# Side chains at the interface of a DUF192 minibinder

A tryptophan on a loop, next to an arginine and near a pair of phenylalanines, marks this site on a bacterial DUF192 domain-containing protein. The design facing it is a helical minibinder of 66 residues. All structures and effects on binding described here are computed rather than measured.

Target sequence: MAPSIAPTLLCVRNQTRGTVLCPRAMLARSFRDSTRGLLGRPQLSPDEGMLIEAAPFLPLMWMHTFFMAYPIDIVFLGQDNMVMKIQASLEPWRLSAIVFGARKAIELAAGAALEAKTAEGDFISLKTI

Starting binder: FNELDAILIMAYAAVEFLKELGIPLTEKLKKLLAEIEEAAKKGDVKKAHDVLSDFMKEVHKELKKH

Folding the sequences together gives this model.
């Protein structure tokens, strides 16, 4: 009997700044869950986001916004959940930078990283809700 | 592996996806693909990326027709 497949939700906090980066981030369980499908998806609300984990054997992360209708922020984290790179307001129909060493990426509504005062070198807390 | 590699991989993946769906490449798509390849050969990341964006928009238009 297959278990229920409810999405794992996480509260993403910026510990360094004492801010909430994303109160309701959906954990993508596979690379296919994390990609933007050919149909696109609705714009993320300010409270919504997606956490995407690097494939275990790949030393980098690389995202895209094809088929999207709205810009997003992408925050790349290293092994210790330190912010390695912020790609703010990435326009639809683009590839992100390739971020070597990144182990997680958080996709957010455009402007969320700035609102939470997030900068490279900040440490991020991920707590299951 | 670098940005030019990623750009070309995405373009060719889109071409393969259209092929699997039986959707022929239009002359516009062929021209844009050639422009991506030429920019990549010259190492012009910005141009290759900009043309890729246009290419993927055209792929999307073709998908919506079918």
């Amino acid at each position: 009997m297959a278990p229920s497949i409810a999405p794992t939700l996480l509260c993403v906090r910026n510990q360094t700044r004492g801010t909430v980066l994303c109160p309701r981030a959906m954990l993508a369980r596979s690379f296919r869950d994390s990609t933007r499908g050919l149909l696109g998806r609705p714009q993320l609300s300010p409270d919504e986001g997606m956490l995407i984990e690097a494939a275990p054997f790949l030393p980098l992360m690389w995202m895209h916004t094809f088929f999207m209708a709205y810009p997003i922020d992408i925050v790349f984290l290293g092994q210790d959940n330190m912010v390695m790179k912020i790609q703010a307001s990435l326009e639809p129909w683009r590839l992100s930078a390739i971020v070597f060493g990144a182990r997680k990426a958080i996709e957010l509504a455009a402007g969320a990283a700035l609102e939470a005062k997030t900068a490279e070198g900040d440490f991020i807390s991920l707590k299951t809700i | 592996f670098n940005e030019l590699d990623a750009i070309l991989i995405m373009a060719y993946a889109a071409v393969e996806f259209l092929k699997e769906l039986g959707i022929p490449l239009t002359e516009k798509l062929k021209k844009l693909l050639a422009e991506i390849e030429e920019a990549a050969k010259k190492g012009d990341v910005k141009k290759a990326h900009d043309v890729l964006s246009d290419f993927m928009k055209e792929v999307h238009k073709e998908l919506k027709k079918h």

Each step makes substitutions in the running best, which is initially the starting binder, and is compared with it.

## Step 1: M10S and F17N

On binder helix 1, Met10 lies against the target's His64 and Phe66, and Phe17 against its Leu38. With both replaced, predicted binding is weaker, and the pair is dropped. The variant has no reliable placement. Lost nonpolar contact may contribute, but the two effects cannot be separated.

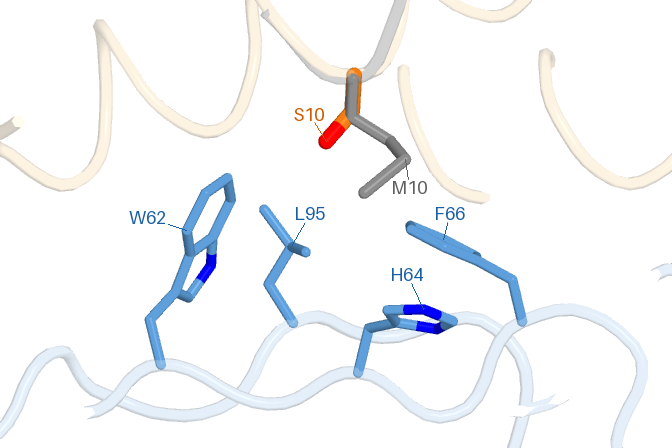
M10S overlaid on the earlier pose, with the old side chain gray, the new one orange, and target Trp62, His64, Phe66 and Leu95 blue. Each close-up shows one of several predicted models, with close polar atoms joined by dashes; the text counts only contacts that most of the models share.

## Step 2: S53W

Ser53, on binder helix 3, rests against target Trp93 and hydrogen-bonds to its backbone and to Arg94. Tryptophan here scores below the running best and is not kept. Its contacts are uncertain, but an indole is probably too bulky to replace a closely held hydroxyl.

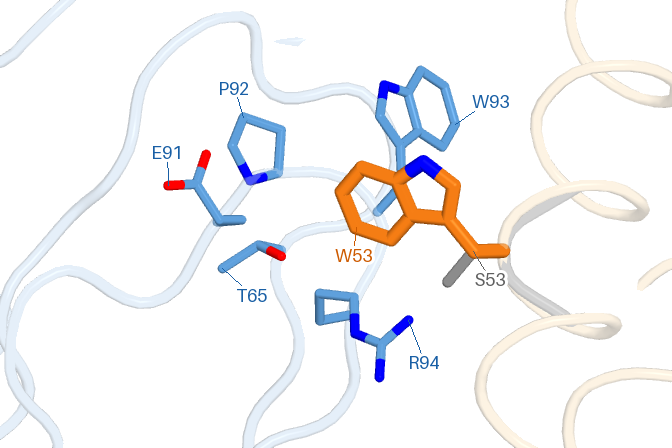
S53W overlaid on the earlier pose, near target Pro92, Trp93 and Arg94.

## Step 3: A6I and H49S

Binder Ala6, on helix 1, touches target Trp62. His49, on helix 3, lies against target Arg94 and Leu95, hydrogen-bonding to the arginine and the leucine's backbone. The variant ranks lower and is set aside. No clear complex emerges; serine may be too short for those bonds, or isoleucine may crowd Trp62.

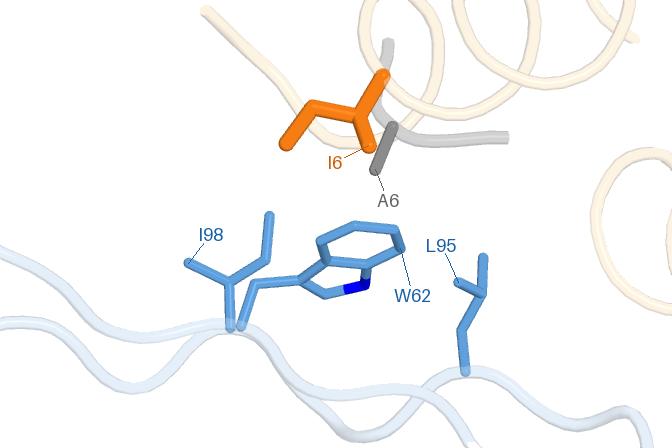
A6I with target Trp62, Leu95 and Ile98.

## Step 4: A6I and D50E

The substitution facing target Trp62 now accompanies one at binder Asp50, which forms a salt bridge from helix 3 to target Arg94. The result is a predicted loss, so the starting binder stays. No dependable geometry is available. Glutamate keeps the charge but may misplace it, and A6I could be a liability shared with step 3.

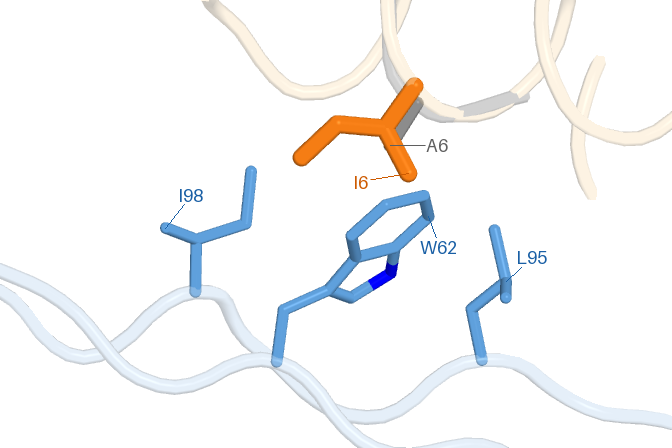
A6I overlaid on the earlier pose, beside target Trp62, Leu95 and Ile98.

## Step 5: S53N

An amide replaces the binder hydroxyl that bonds to target Arg94 and the Trp93 backbone. By the model, this design is less likely to bind, and Ser53 stays. The arrangement is unresolved, but since asparagine can also hydrogen-bond, size and geometry seem to matter beyond polarity.

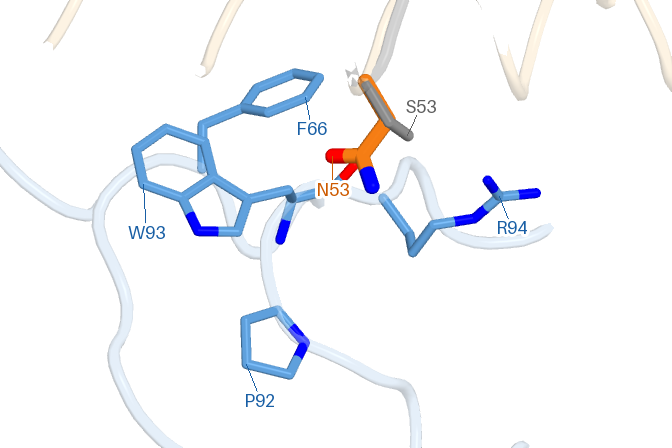
S53N overlaid on the earlier pose, with target Phe66, Trp93 and Arg94.

## Step 6: N2M

Asn2, in the binder's opening loop, only grazes target Ile98. Predicted binding is essentially unchanged, and the substitution is not carried forward. The binder is modelled in a different pose, where Met2 finds no lasting partner, suggesting that this position contributes little.

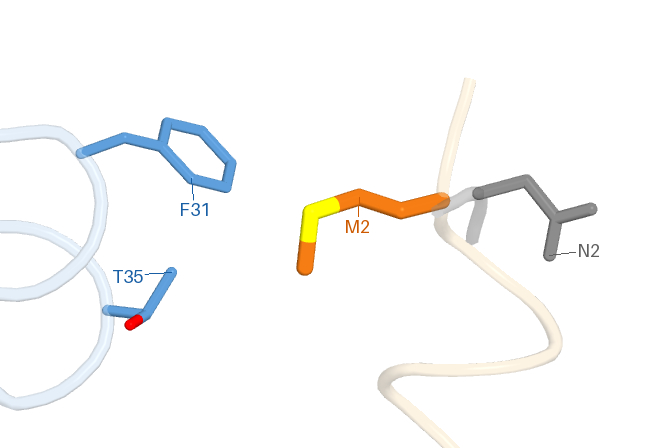
N2M with the old binder overlaid on the new pose, showing target Phe31 and Thr35.

## Step 7: H49L

Binder His49, the partner of target Arg94 and Leu95, now changes alone. Leucine ranks lower and is discarded. The model cannot place this variant with confidence. Leucine offers similar bulk but no side-chain hydrogen bonds, so histidine's polar contacts probably matter.

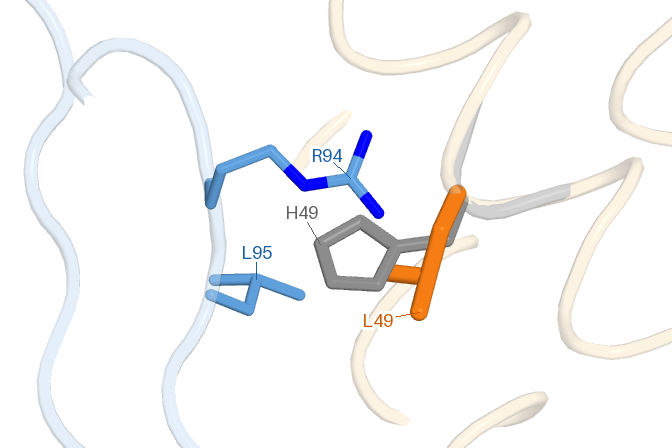
H49L overlaid on the earlier pose, beside target Arg94 and Leu95.

## Step 8: S53M

A flexible, nonpolar chain replaces binder Ser53 against target Trp93 and Arg94. Predicted binding weakens, leaving the running best as it is. No new contacts can be assigned. Tryptophan, asparagine and methionine all exceed serine in size, which points to a tight space suited to a small hydroxyl.

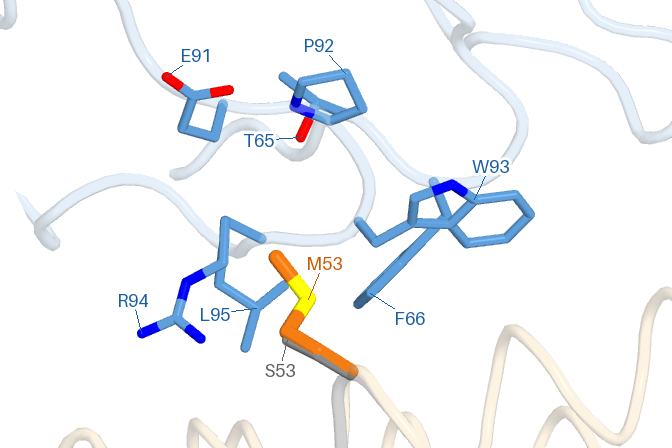
S53M overlaid on the earlier pose, among target Phe66, Trp93, Arg94 and Leu95.

## Step 9: M10S, A13G, L29H and H60D

Binder Met10 touches target His64 and Phe66, while His60, on helix 3, meets target Phe67 and Trp93. Binder Ala13 (helix 1) and Leu29 (helix 2) have no consistent target contact. Together the substitutions give a predicted gain, and this becomes the running best.

Ser10 keeps the contact with Phe66 but loses His64, Asp60 keeps histidine's partners, and Gly13 and His29 remain unengaged. Smaller side chains at positions 10 and 60 may fit more easily against the aromatic rings, though no single substitution can be credited. M10S, also present in step 1, is evidently tolerated in this company.

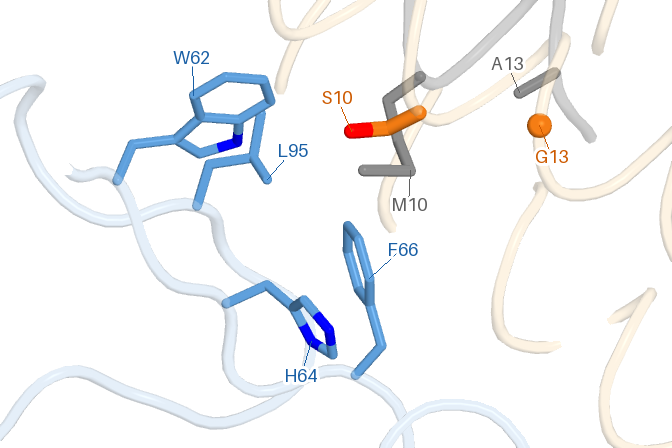
M10S and A13G with target Trp62, His64, Phe66 and Leu95.

## Step 10: F17W, D50S, L52F and M56Y

Binder Phe17 now contacts target Thr35, Leu38 and Leu39, and Asp50 pairs with target Arg94. On helix 3, Leu52 touches target Phe66 and Leu95, and Met56 touches target Phe66 and Trp93. The variant scores far below the running best and is dropped. It has no trustworthy pose, plausibly because three enlarged side chains crowd the interface while the salt bridge disappears.

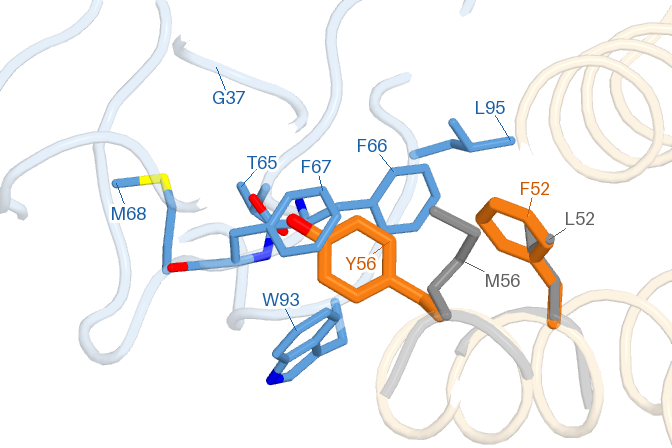
M56Y and L52F overlaid on the earlier pose, with target Phe66, Phe67, Trp93 and Leu95.

## Step 11: D60I

Binder Asp60 sits against target Phe67 and Trp93. Isoleucine brings a large predicted loss, so aspartate stays. The new contacts are unknown. Despite its aromatic neighbours, the position may need a polar group or may not accommodate a β-branched side chain.

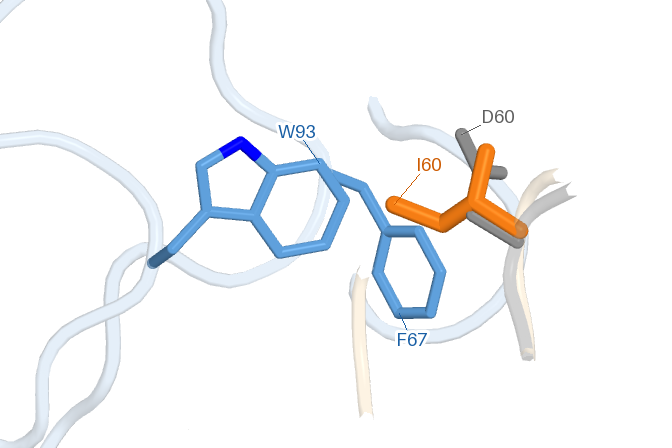
D60I overlaid on the earlier pose, beside target Phe67 and Trp93.

## Step 12: M56F

Binder Met56 nestles against target Phe66 and Trp93. With phenylalanine, predicted binding is much weaker, and methionine is retained. The model settles on no clear complex. A flexible chain probably fits among these rings where a rigid ring cannot, consistent with the tyrosine in step 10.

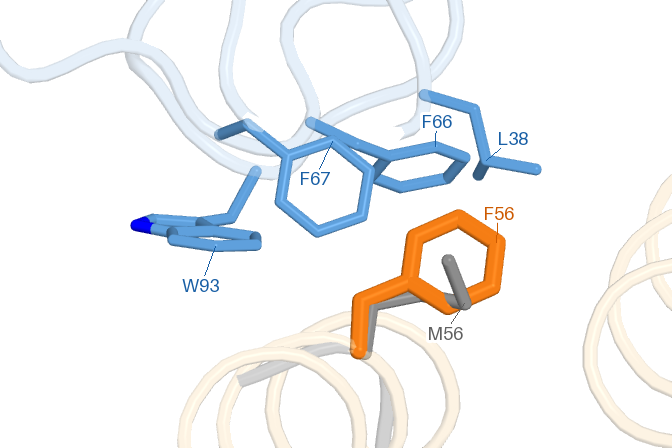
M56F overlaid on the earlier pose, with target Leu38, Phe66, Phe67 and Trp93.

## Step 13: F17E and L63V

Binder Phe17 lies across target Thr35, Leu38 and Leu39, while Leu63, late in helix 3, just brushes target Phe67. The pair ranks higher and is carried forward.

Glu17 rests against target Gly37 and Leu39, Val63 lightly touches Leu39, and binder Ile7 gains contact with target Leu95. Glutamate's methylenes may follow this loop while its charge stays solvated, letting helix 1 settle differently. The shorter asparagine and bulkier tryptophan tried earlier may fit less well, although both came with other substitutions.

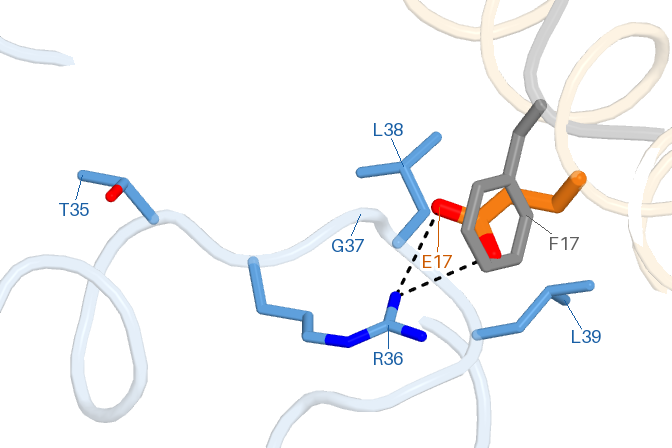
F17E with target Thr35, Arg36, Gly37, Leu38 and Leu39.

## Step 14: V63L

Binder Val63, in marginal contact with target Leu39, reverts to leucine. Predicted binding is stronger, making this the running best. Leu63 now engages target Leu39 and Phe67, and binder Leu18 also meets Leu39, so leucine's longer reach probably helps span the two loops. The design differs from that of step 9 only by F17E, which isolates glutamate as a source of predicted gain.

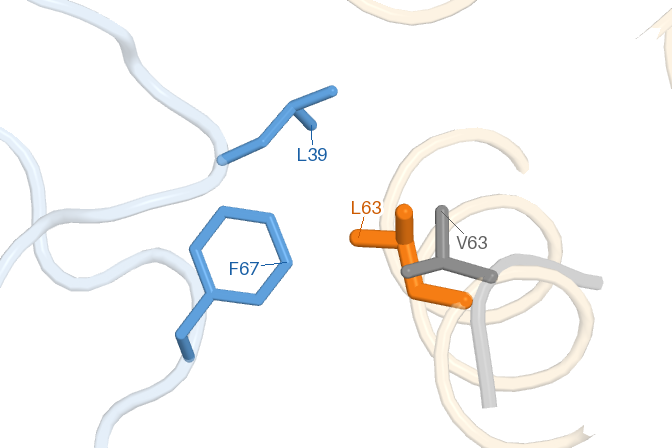
V63L with target Leu39 and Phe67.

## Step 15: L18I, H49Q, D60I and L63W

Binder Leu18, on helix 1, touches target Leu39, and His49 bonds to target Arg94 and Leu95. Asp60 meets target Phe67 and Trp93, while Leu63 spans target Leu39 and Phe67. The model finds this variant far less likely to bind, and it is set aside. Its placement is uncertain. D60I could suffice to explain the loss, given step 11, so little follows about the other three.

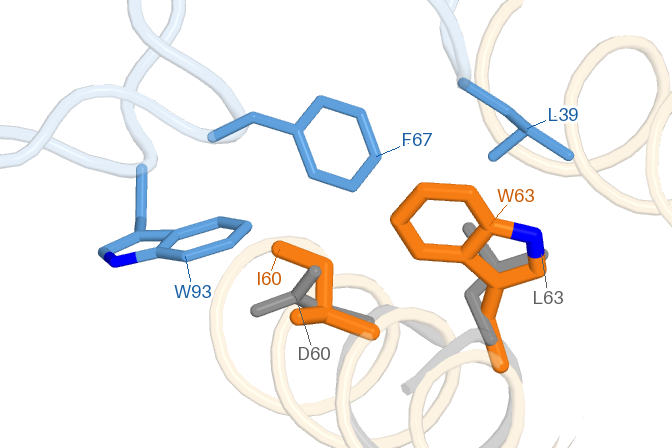
D60I and L63W overlaid on the earlier pose, near target Leu39, Phe67 and Trp93.

## Step 16: L21K, D50E, K57Y and D60Y

Binder Leu21, on helix 1, skims target Leu39. On helix 3, Asp50 pairs with target Arg94, Lys57 lies along target Trp93, and Asp60 touches that ring and Phe67. The combination ranks far lower and is not kept. No reliable structure shows why, though two tyrosines might crowd Trp93 and glutamate might disturb the salt bridge.

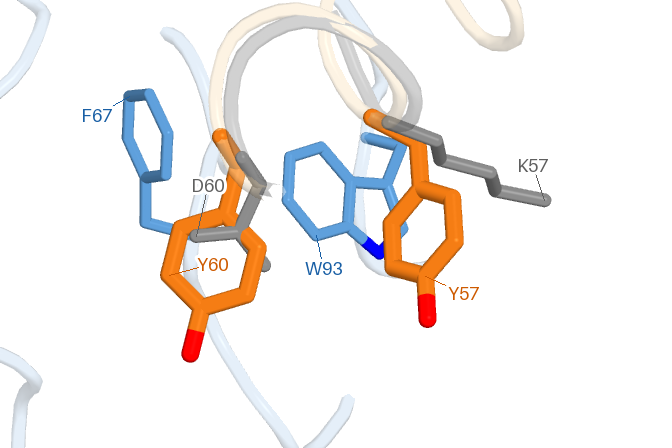
D60Y and K57Y overlaid on the earlier pose, beside target Phe67 and Trp93.

## Step 17: S10M and K57Y

Binder Ser10 contacts target Phe66, and Lys57 flanks target Trp93. Replacing both causes a large predicted loss, and the running best stands. The new interface is unresolved. Methionine may no longer fit, or tyrosine may be a poor substitute for lysine's flexible chain beside the indole; neither is tested alone.

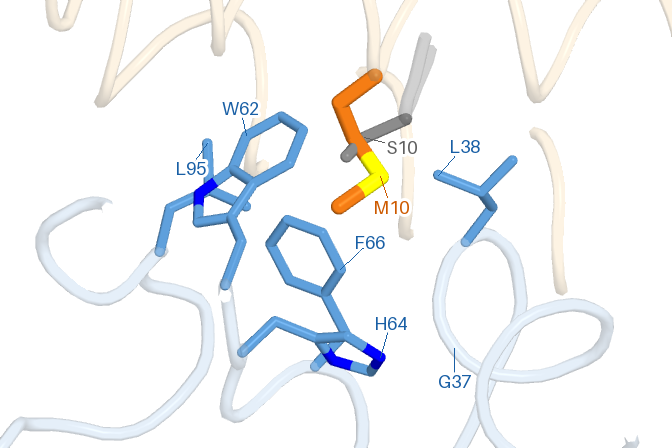
S10M with target Leu38, Trp62, His64, Phe66 and Leu95.

## The final design

The best design is that of step 14, carrying M10S, A13G, F17E, L29H and H60D. It ranks far higher than the starting binder, and its interface is predicted with confidence.

Final binder: FNELDAILISAYGAVEELKELGIPLTEKHKKLLAEIEEAAKKGDVKKAHDVLSDFMKEVDKELKKH

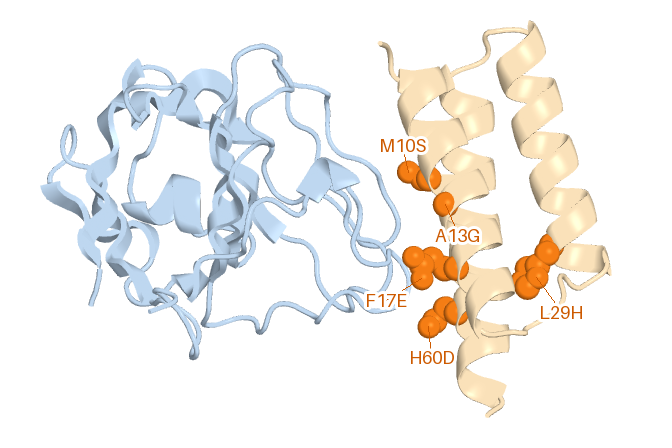
The whole final complex, with the target pale blue, the binder pale orange, and side chains that differ from the start as orange spheres.

## What this target wants from a binder

The predictions favor a precise polar patch on helix 3 facing target Trp93, Arg94 and Leu95: a hydrogen-bonding histidine at binder position 49 and a small serine at 53. Asp50 adds a salt bridge, though it is never varied alone. Nearby, binder Leu52, flexible Met56, Lys57 and Asp60 cover target Phe66, Phe67 and Trp93.

At the target's Leu39 loop, the model prefers glutamate to phenylalanine at binder position 17 and leucine to valine at 63, with Leu18 alongside. Binder Phe1 and Ala6 cover target Trp62, Ile7 meets target Leu95, and a small Ser10 suffices at target Phe66.

The clearest things to avoid are larger residues at binder position 53, leucine at 49, phenylalanine at 56 and isoleucine at 60. A6I, D50E and K57Y are suspect, but appear only in combinations. Although the site is rich in aromatic rings, every design that adds or enlarges an aromatic side chain against it has weaker predicted binding.